Researcher: We start from a nanobody modelled against an AMP-binding enzyme from Bacillus, possibly just one domain of it.

Target: VKIRGFRIELGEIESRLEMHEDINETIVTVREDEESRPYICAYITANREISLDELKGFLGEKLPDYMIPAYFVKMDKLPLTKNGKVDRKALPEPDRSAGTEAQ

Starting nanobody: QVQLVESGGGLVQAGDSLRLSCAASGRTESLGIMGWFRQAPGKERERVASISVSSGSTDYADSVKGRFTISRDNAKRTLYLQMNTLKPEDTAVYYCAALDRNYDDYWGQGTQVTVSS

The predicted pose of the binder on its target:
């Protein structure tokens, strides 16, 4: 994905998250806020509640800081199209109030 | 905010080397990634190389791999592009650019590199 001309590999974020023993599925996307500014949002399914601090710390061990998602959305199940692929249009908007303190 | 100033461009012959510099000033502590872009006449601006401020990880366009090297001097807040084995196709205006952690971008004014055959 390109953000302001820079290439950002969302797949690297997904791959790192999937190495976490308690995370089952991930999808990472770029969204825009009300002012059209881009941010990275990660959607995960997991076996337990995982804190924001744990998620960011886990990613930060291997990823540069500009690749750390601003928001994480925990879901019971990722939405799928009838072809079995993740339905990106069905992904909910994150609760951006929860992520404000993490920046 | 952040100011970026490129230097080191010029006219060289094919096969020559050239080193570009980019001095960063202002509130540079929030920058996450820096890079070099280029725009040839009649073409869209393209990414040449990028480097992560925190990790030092680099990425290169296929057209410059093995010939160009991006590097950064943290103490001097200076970004470099070493360009070896230059080709006429490398002729362009080269821009220094940076992206902060909020994904706001910053750009230099550009420096001309001309490679004659």

How does it sit?

Modeller: Numbering runs sequentially along each chain, not by an antibody scheme. The binder's Ile33, Phe37, Ser50, Ala97 and Leu99 surround the target's Phe6. CDR2 meets the target's Pro64, while CDR3 reaches its Arg4, Asp65 and a largely nonpolar patch around Ile8. All structures and rankings here are computed predictions, and no affinity is measured. Each round modifies the best design so far, the parent.

Researcher: What does S50F/Y103W do?

Modeller: The binder's Ser50 touches the target's Phe6. Its Tyr103 lies against Ile3, Ile8, Pro38, Tyr39 and Ile40, with hydrogen bonds from its backbone to Arg4 and from its side chain to the Tyr66 backbone. The variant ranks far lower, with no reliable placement. Both side chains grow, so crowding is plausible at either site.

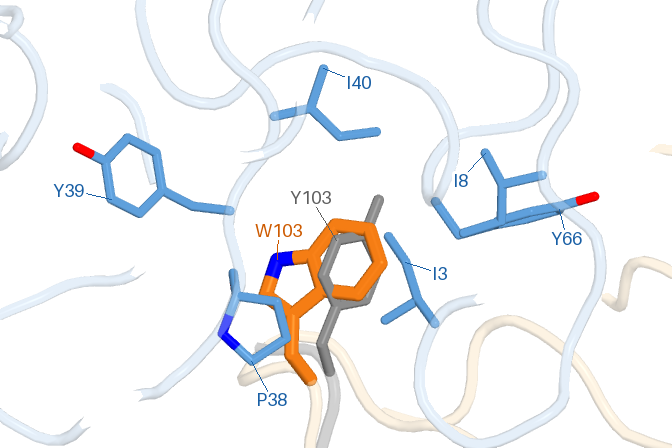
Y103W overlaid on the parent's pose near Ile3, Ile8 and Tyr66, with the old side chain gray, the new one orange and target residues blue. Here and below, any dashes link polar atoms that lie close in one sampled model; only those that persist from model to model count as bonds in the text.

Researcher: And M34L/S54K?

Modeller: Met34 in CDR1 grazes the target's Phe6, and Ser54 in CDR2 grazes Pro64 and Asp65. This ranks far lower and yields no trustworthy pose. Such faint original contacts don't explain the drop.

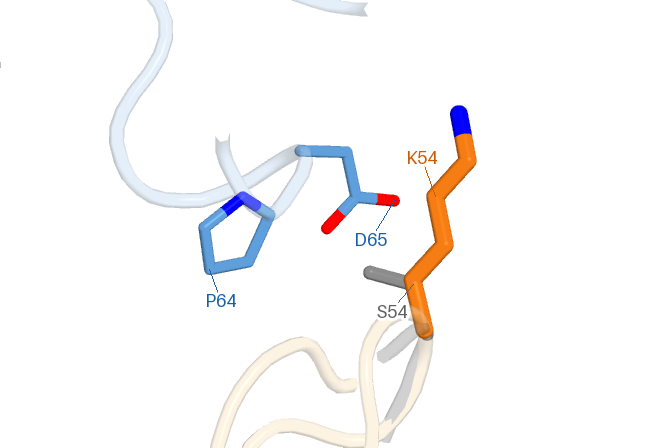
S54K overlaid on the parent's pose beside the target's Pro64 and Asp65.

Researcher: What about S50D/S55N, both in CDR2?

Modeller: Ser50 rests on the target's Phe6, and Ser55 only brushes Pro64. The pair ranks higher and becomes the parent. Asp50 keeps the Phe6 contact, while Asn55 settles against Pro64. Its longer reach may help, though the two substitutions can't be separated.

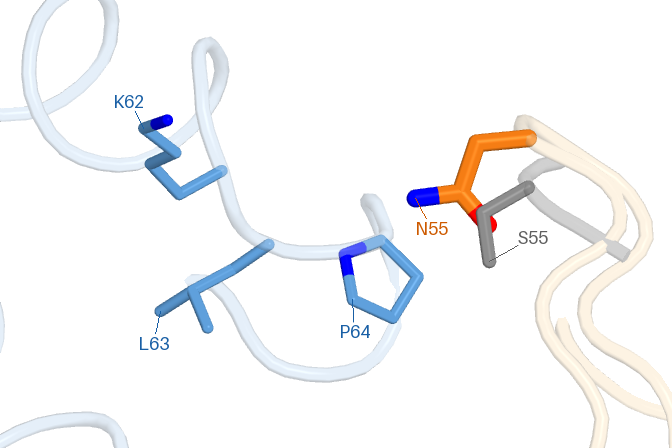
S55N with the target's Lys62, Leu63 and Pro64.

Researcher: How does D105T fare?

Modeller: Asp105 in CDR3 lies against the target's Arg4. With threonine, the design ranks lower. The contact persists, so perhaps the lost negative charge matters, or a branched side chain fits awkwardly here.

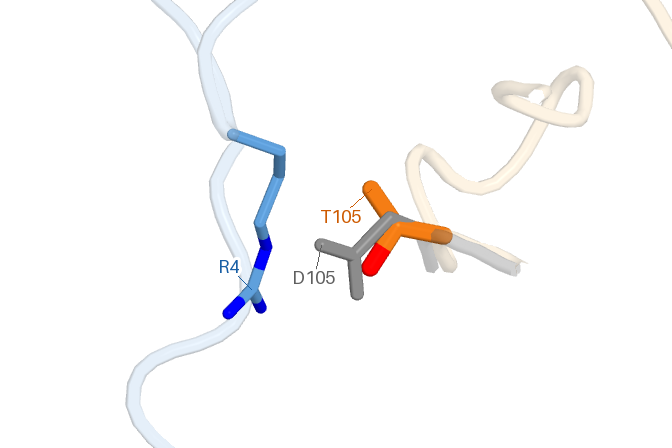
D105T beside the target's Arg4.

Researcher: What happens with G35S/D50M?

Modeller: Gly35 skims the target's Phe6, and Asp50 sits against it. The result ranks far lower, and the binder can't be placed with confidence. Added bulk around that ring may be to blame, from either substitution.

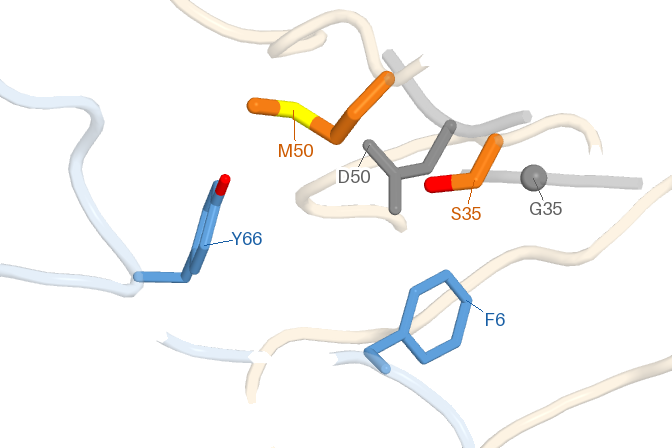
D50M/G35S near the target's Phe6 and Tyr66.

Researcher: And R101M/D105G in CDR3?

Modeller: In the parent, Arg101 forms a salt bridge with the target's Asp65, and Asp105 contacts Arg4. This combination ranks higher and is carried forward. Met101 lies along both Asp65 and Tyr66, while Gly105 hardly reaches Arg4. Methionine against an aromatic ring may outweigh the salt bridge, or glycine may ease the loop's shape. Neither can take sole credit.

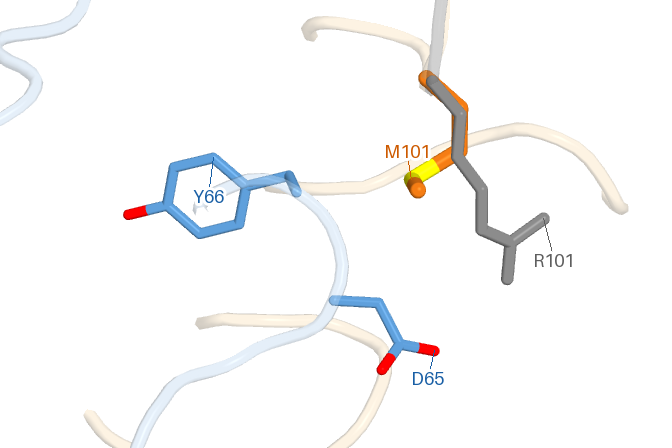
R101M with the target's Asp65 and Tyr66.

Researcher: What does N102D change?

Modeller: Asn102 has only a glancing contact with the target's Pro38. The ranking is about level, so the parent stays. Asp102 brushes Arg37 as well as Pro38, probably too loosely for the opposite charges to count.

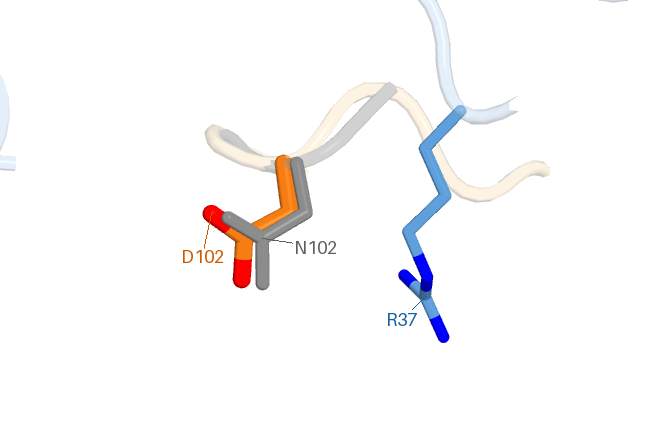
N102D near the target's Arg37.

Researcher: How about G105T?

Modeller: Gly105 is only just in touch with the target's Arg4. The variant ranks far lower. Yet Thr105 presses against Arg4, and the binder's Tyr103 gains contact with Tyr66, so more contact isn't automatically better. Threonine trails both aspartate and glycine here, suggesting that branching next to the backbone suits this loop poorly.

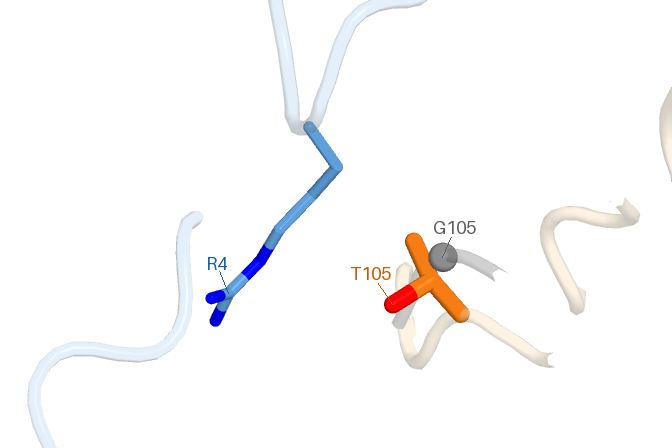
G105T beside the target's Arg4.

Researcher: What comes of S52W?

Modeller: Ser52 in CDR2 sits against the target's Pro64. Tryptophan ranks far lower, leaving no dependable pose. Its large ring system probably has no room there.

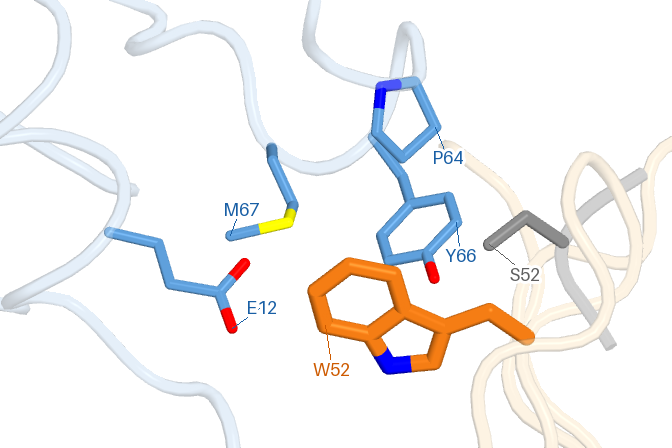
S52W among the target's Glu12, Pro64, Tyr66 and Met67.

Researcher: And S52T?

Modeller: The same serine facing Pro64 gains just a methyl group. This too ranks far lower. Thr52 touches Pro64 and Tyr66, but the binder's Ser54 loses its contact and hydrogen bond with Asp65, and Asn55 leaves Pro64. The extra bulk seems to lever CDR2 away.

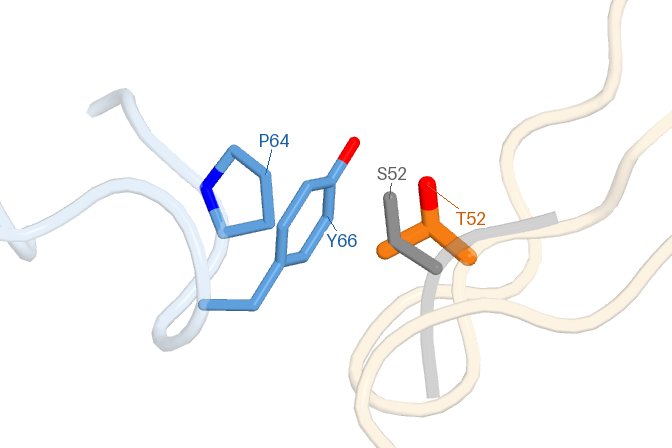
S52T with the target's Pro64 and Tyr66.

Researcher: What about A98Y/L99M?

Modeller: In CDR3, Ala98 grazes the target's Phe6, and Leu99 contacts Ile3, Arg4 and Phe6. Together they rank lower. The new side chains keep those contacts, but the other loops rearrange. The binder's Leu31 and Gly32 engage Asp65, Ser52 leaves Pro64, and Ser54 trades its close fit and hydrogen bond to the Asp65 backbone for a bond to that side chain. This shifted seating may be the cost.

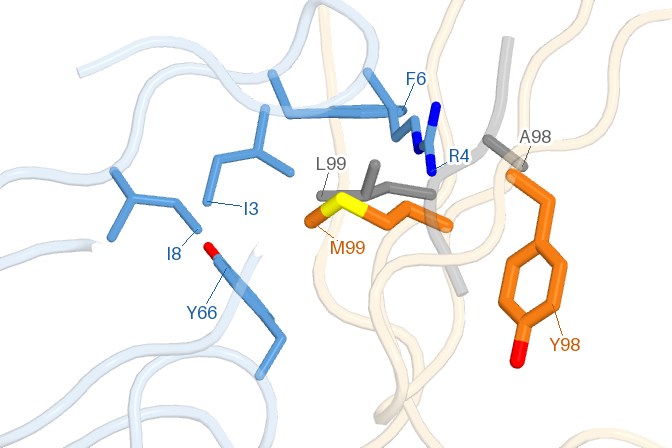
A98Y/L99M near the target's Ile3, Arg4, Phe6, Ile8 and Tyr66.

Researcher: How does S52A do?

Modeller: Here Ser52, against the target's Pro64, loses its hydroxyl. Alanine ranks higher, giving a new parent. Ala52 touches both Pro64 and Tyr66, and the neighbouring CDR2 contacts survive. Given threonine and tryptophan, I infer a tight space between those rings that favors a very small nonpolar side chain.

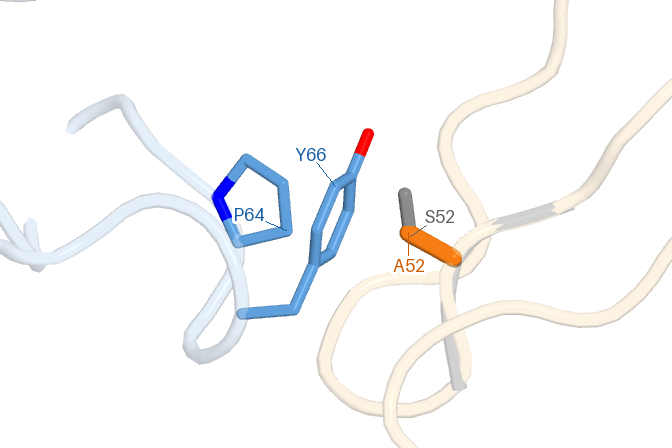
S52A with the target's Pro64 and Tyr66.

Researcher: What does L99Y/Y103E do?

Modeller: Leu99 lies on the target's Arg4 and Phe6. Tyr103 covers Ile3, Ile8, Pro38 and Ile40, and hydrogen-bonds to Arg4 and Tyr66. The design ranks far lower, without a credible binding position. Glutamate would bring charge into a greasy patch, and Tyr99 might crowd Phe6.

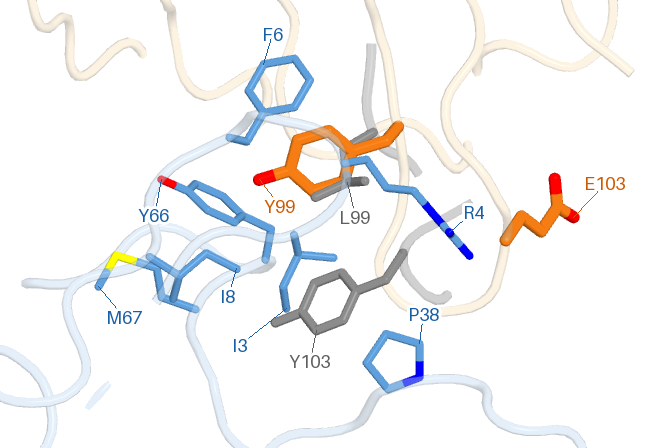
L99Y/Y103E overlaid on the parent's pose near the target's Ile3, Arg4, Phe6 and Ile8.

Researcher: And G32V?

Modeller: Gly32 in CDR1 lightly touches the target's Tyr66. Valine ranks far lower. Val32 rests on Tyr66, but the binder's Met101 loses both Asp65 and Tyr66. The new side chain apparently displaces a more useful one.

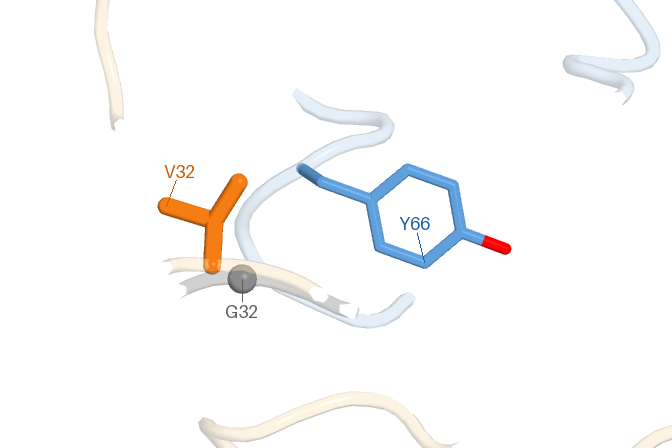
G32V beside the target's Tyr66.

Researcher: How about S54D/Y103N?

Modeller: Ser54 lies against the target's Asp65 and hydrogen-bonds to its backbone, while Tyr103 fills the patch around Ile8. The pair ranks far lower, and its placement is uncertain. Asp54 could repel Asp65, and asparagine is likely too small and polar to replace the ring.

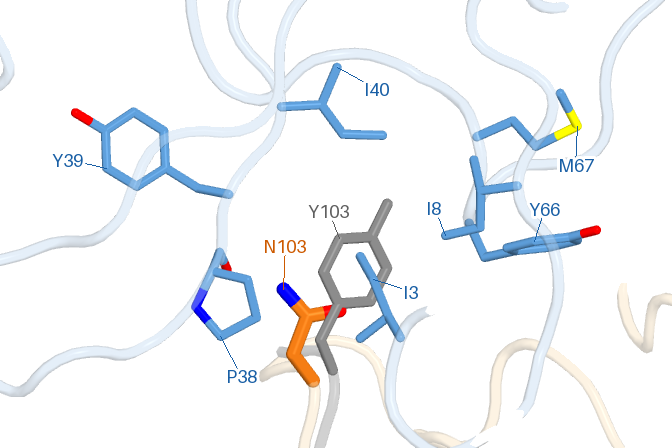
Y103N overlaid on the parent's pose near the target's Ile3, Ile8, Pro38 and Ile40.

Researcher: What happens with N55Y/Y103P?

Modeller: Asn55 contacts the target's Pro64, and Tyr103 holds the same patch, with its hydrogen bonds to Arg4 and Tyr66. This ranks far lower, with no convincing pose. Proline lacks both the aromatic ring and a backbone NH, which could explain it, though Tyr55 may contribute.

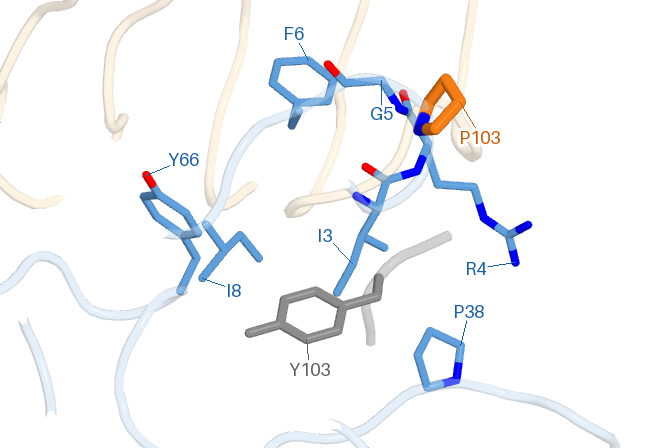
Y103P overlaid on the parent's pose near the target's Ile3, Arg4, Ile8 and Tyr66.

Researcher: Which design is best overall?

Modeller: The one carrying S50D/S52A/S55N/R101M/D105G. It ranks far higher than the start, and its predicted interface is moderately confident.

Final nanobody: QVQLVESGGGLVQAGDSLRLSCAASGRTESLGIMGWFRQAPGKERERVADIAVSNGSTDYADSVKGRFTISRDNAKRTLYLQMNTLKPEDTAVYYCAALDMNYDGYWGQGTQVTVSS

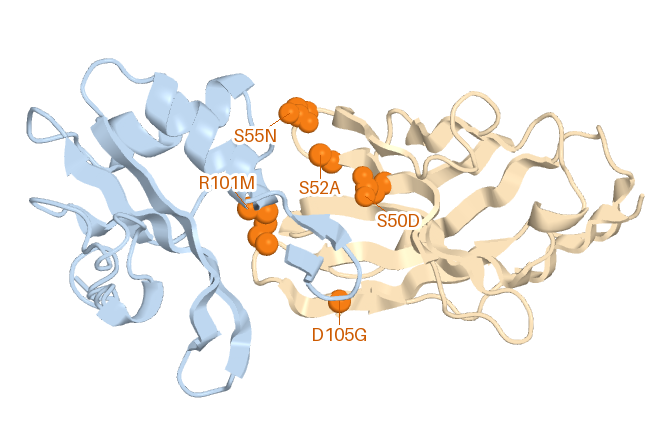
The final complex, with the target pale blue, the binder pale orange and side chains that differ from the start as orange spheres.

Researcher: So what does this target want from a binder?

Modeller: The predictions favor a mostly nonpolar cradle for the target's Phe6, formed by the binder's Ile33, Phe37, Ala97 and Leu99. They also favor keeping Tyr103 on the patch of Ile3, Ile8, Pro38 and Ile40, with its hydrogen bonds. Every replacement there ranks far lower, although each comes with another substitution.

Along the target's Pro64, Asp65 and Tyr66, the preferred binder has tiny, nonpolar Ala52, Ser54 for the backbone hydrogen bond, Asn55 against the proline and flexible Met101 against the tyrosine. Asn55 is supported only together with Asp50, and Met101 only together with Gly105.

Avoid threonine or tryptophan at binder position 52, valine at 32 and threonine at 105, and be wary of bulk around the target's Phe6. In these models, a new contact is a poor trade when it dislodges its neighbours.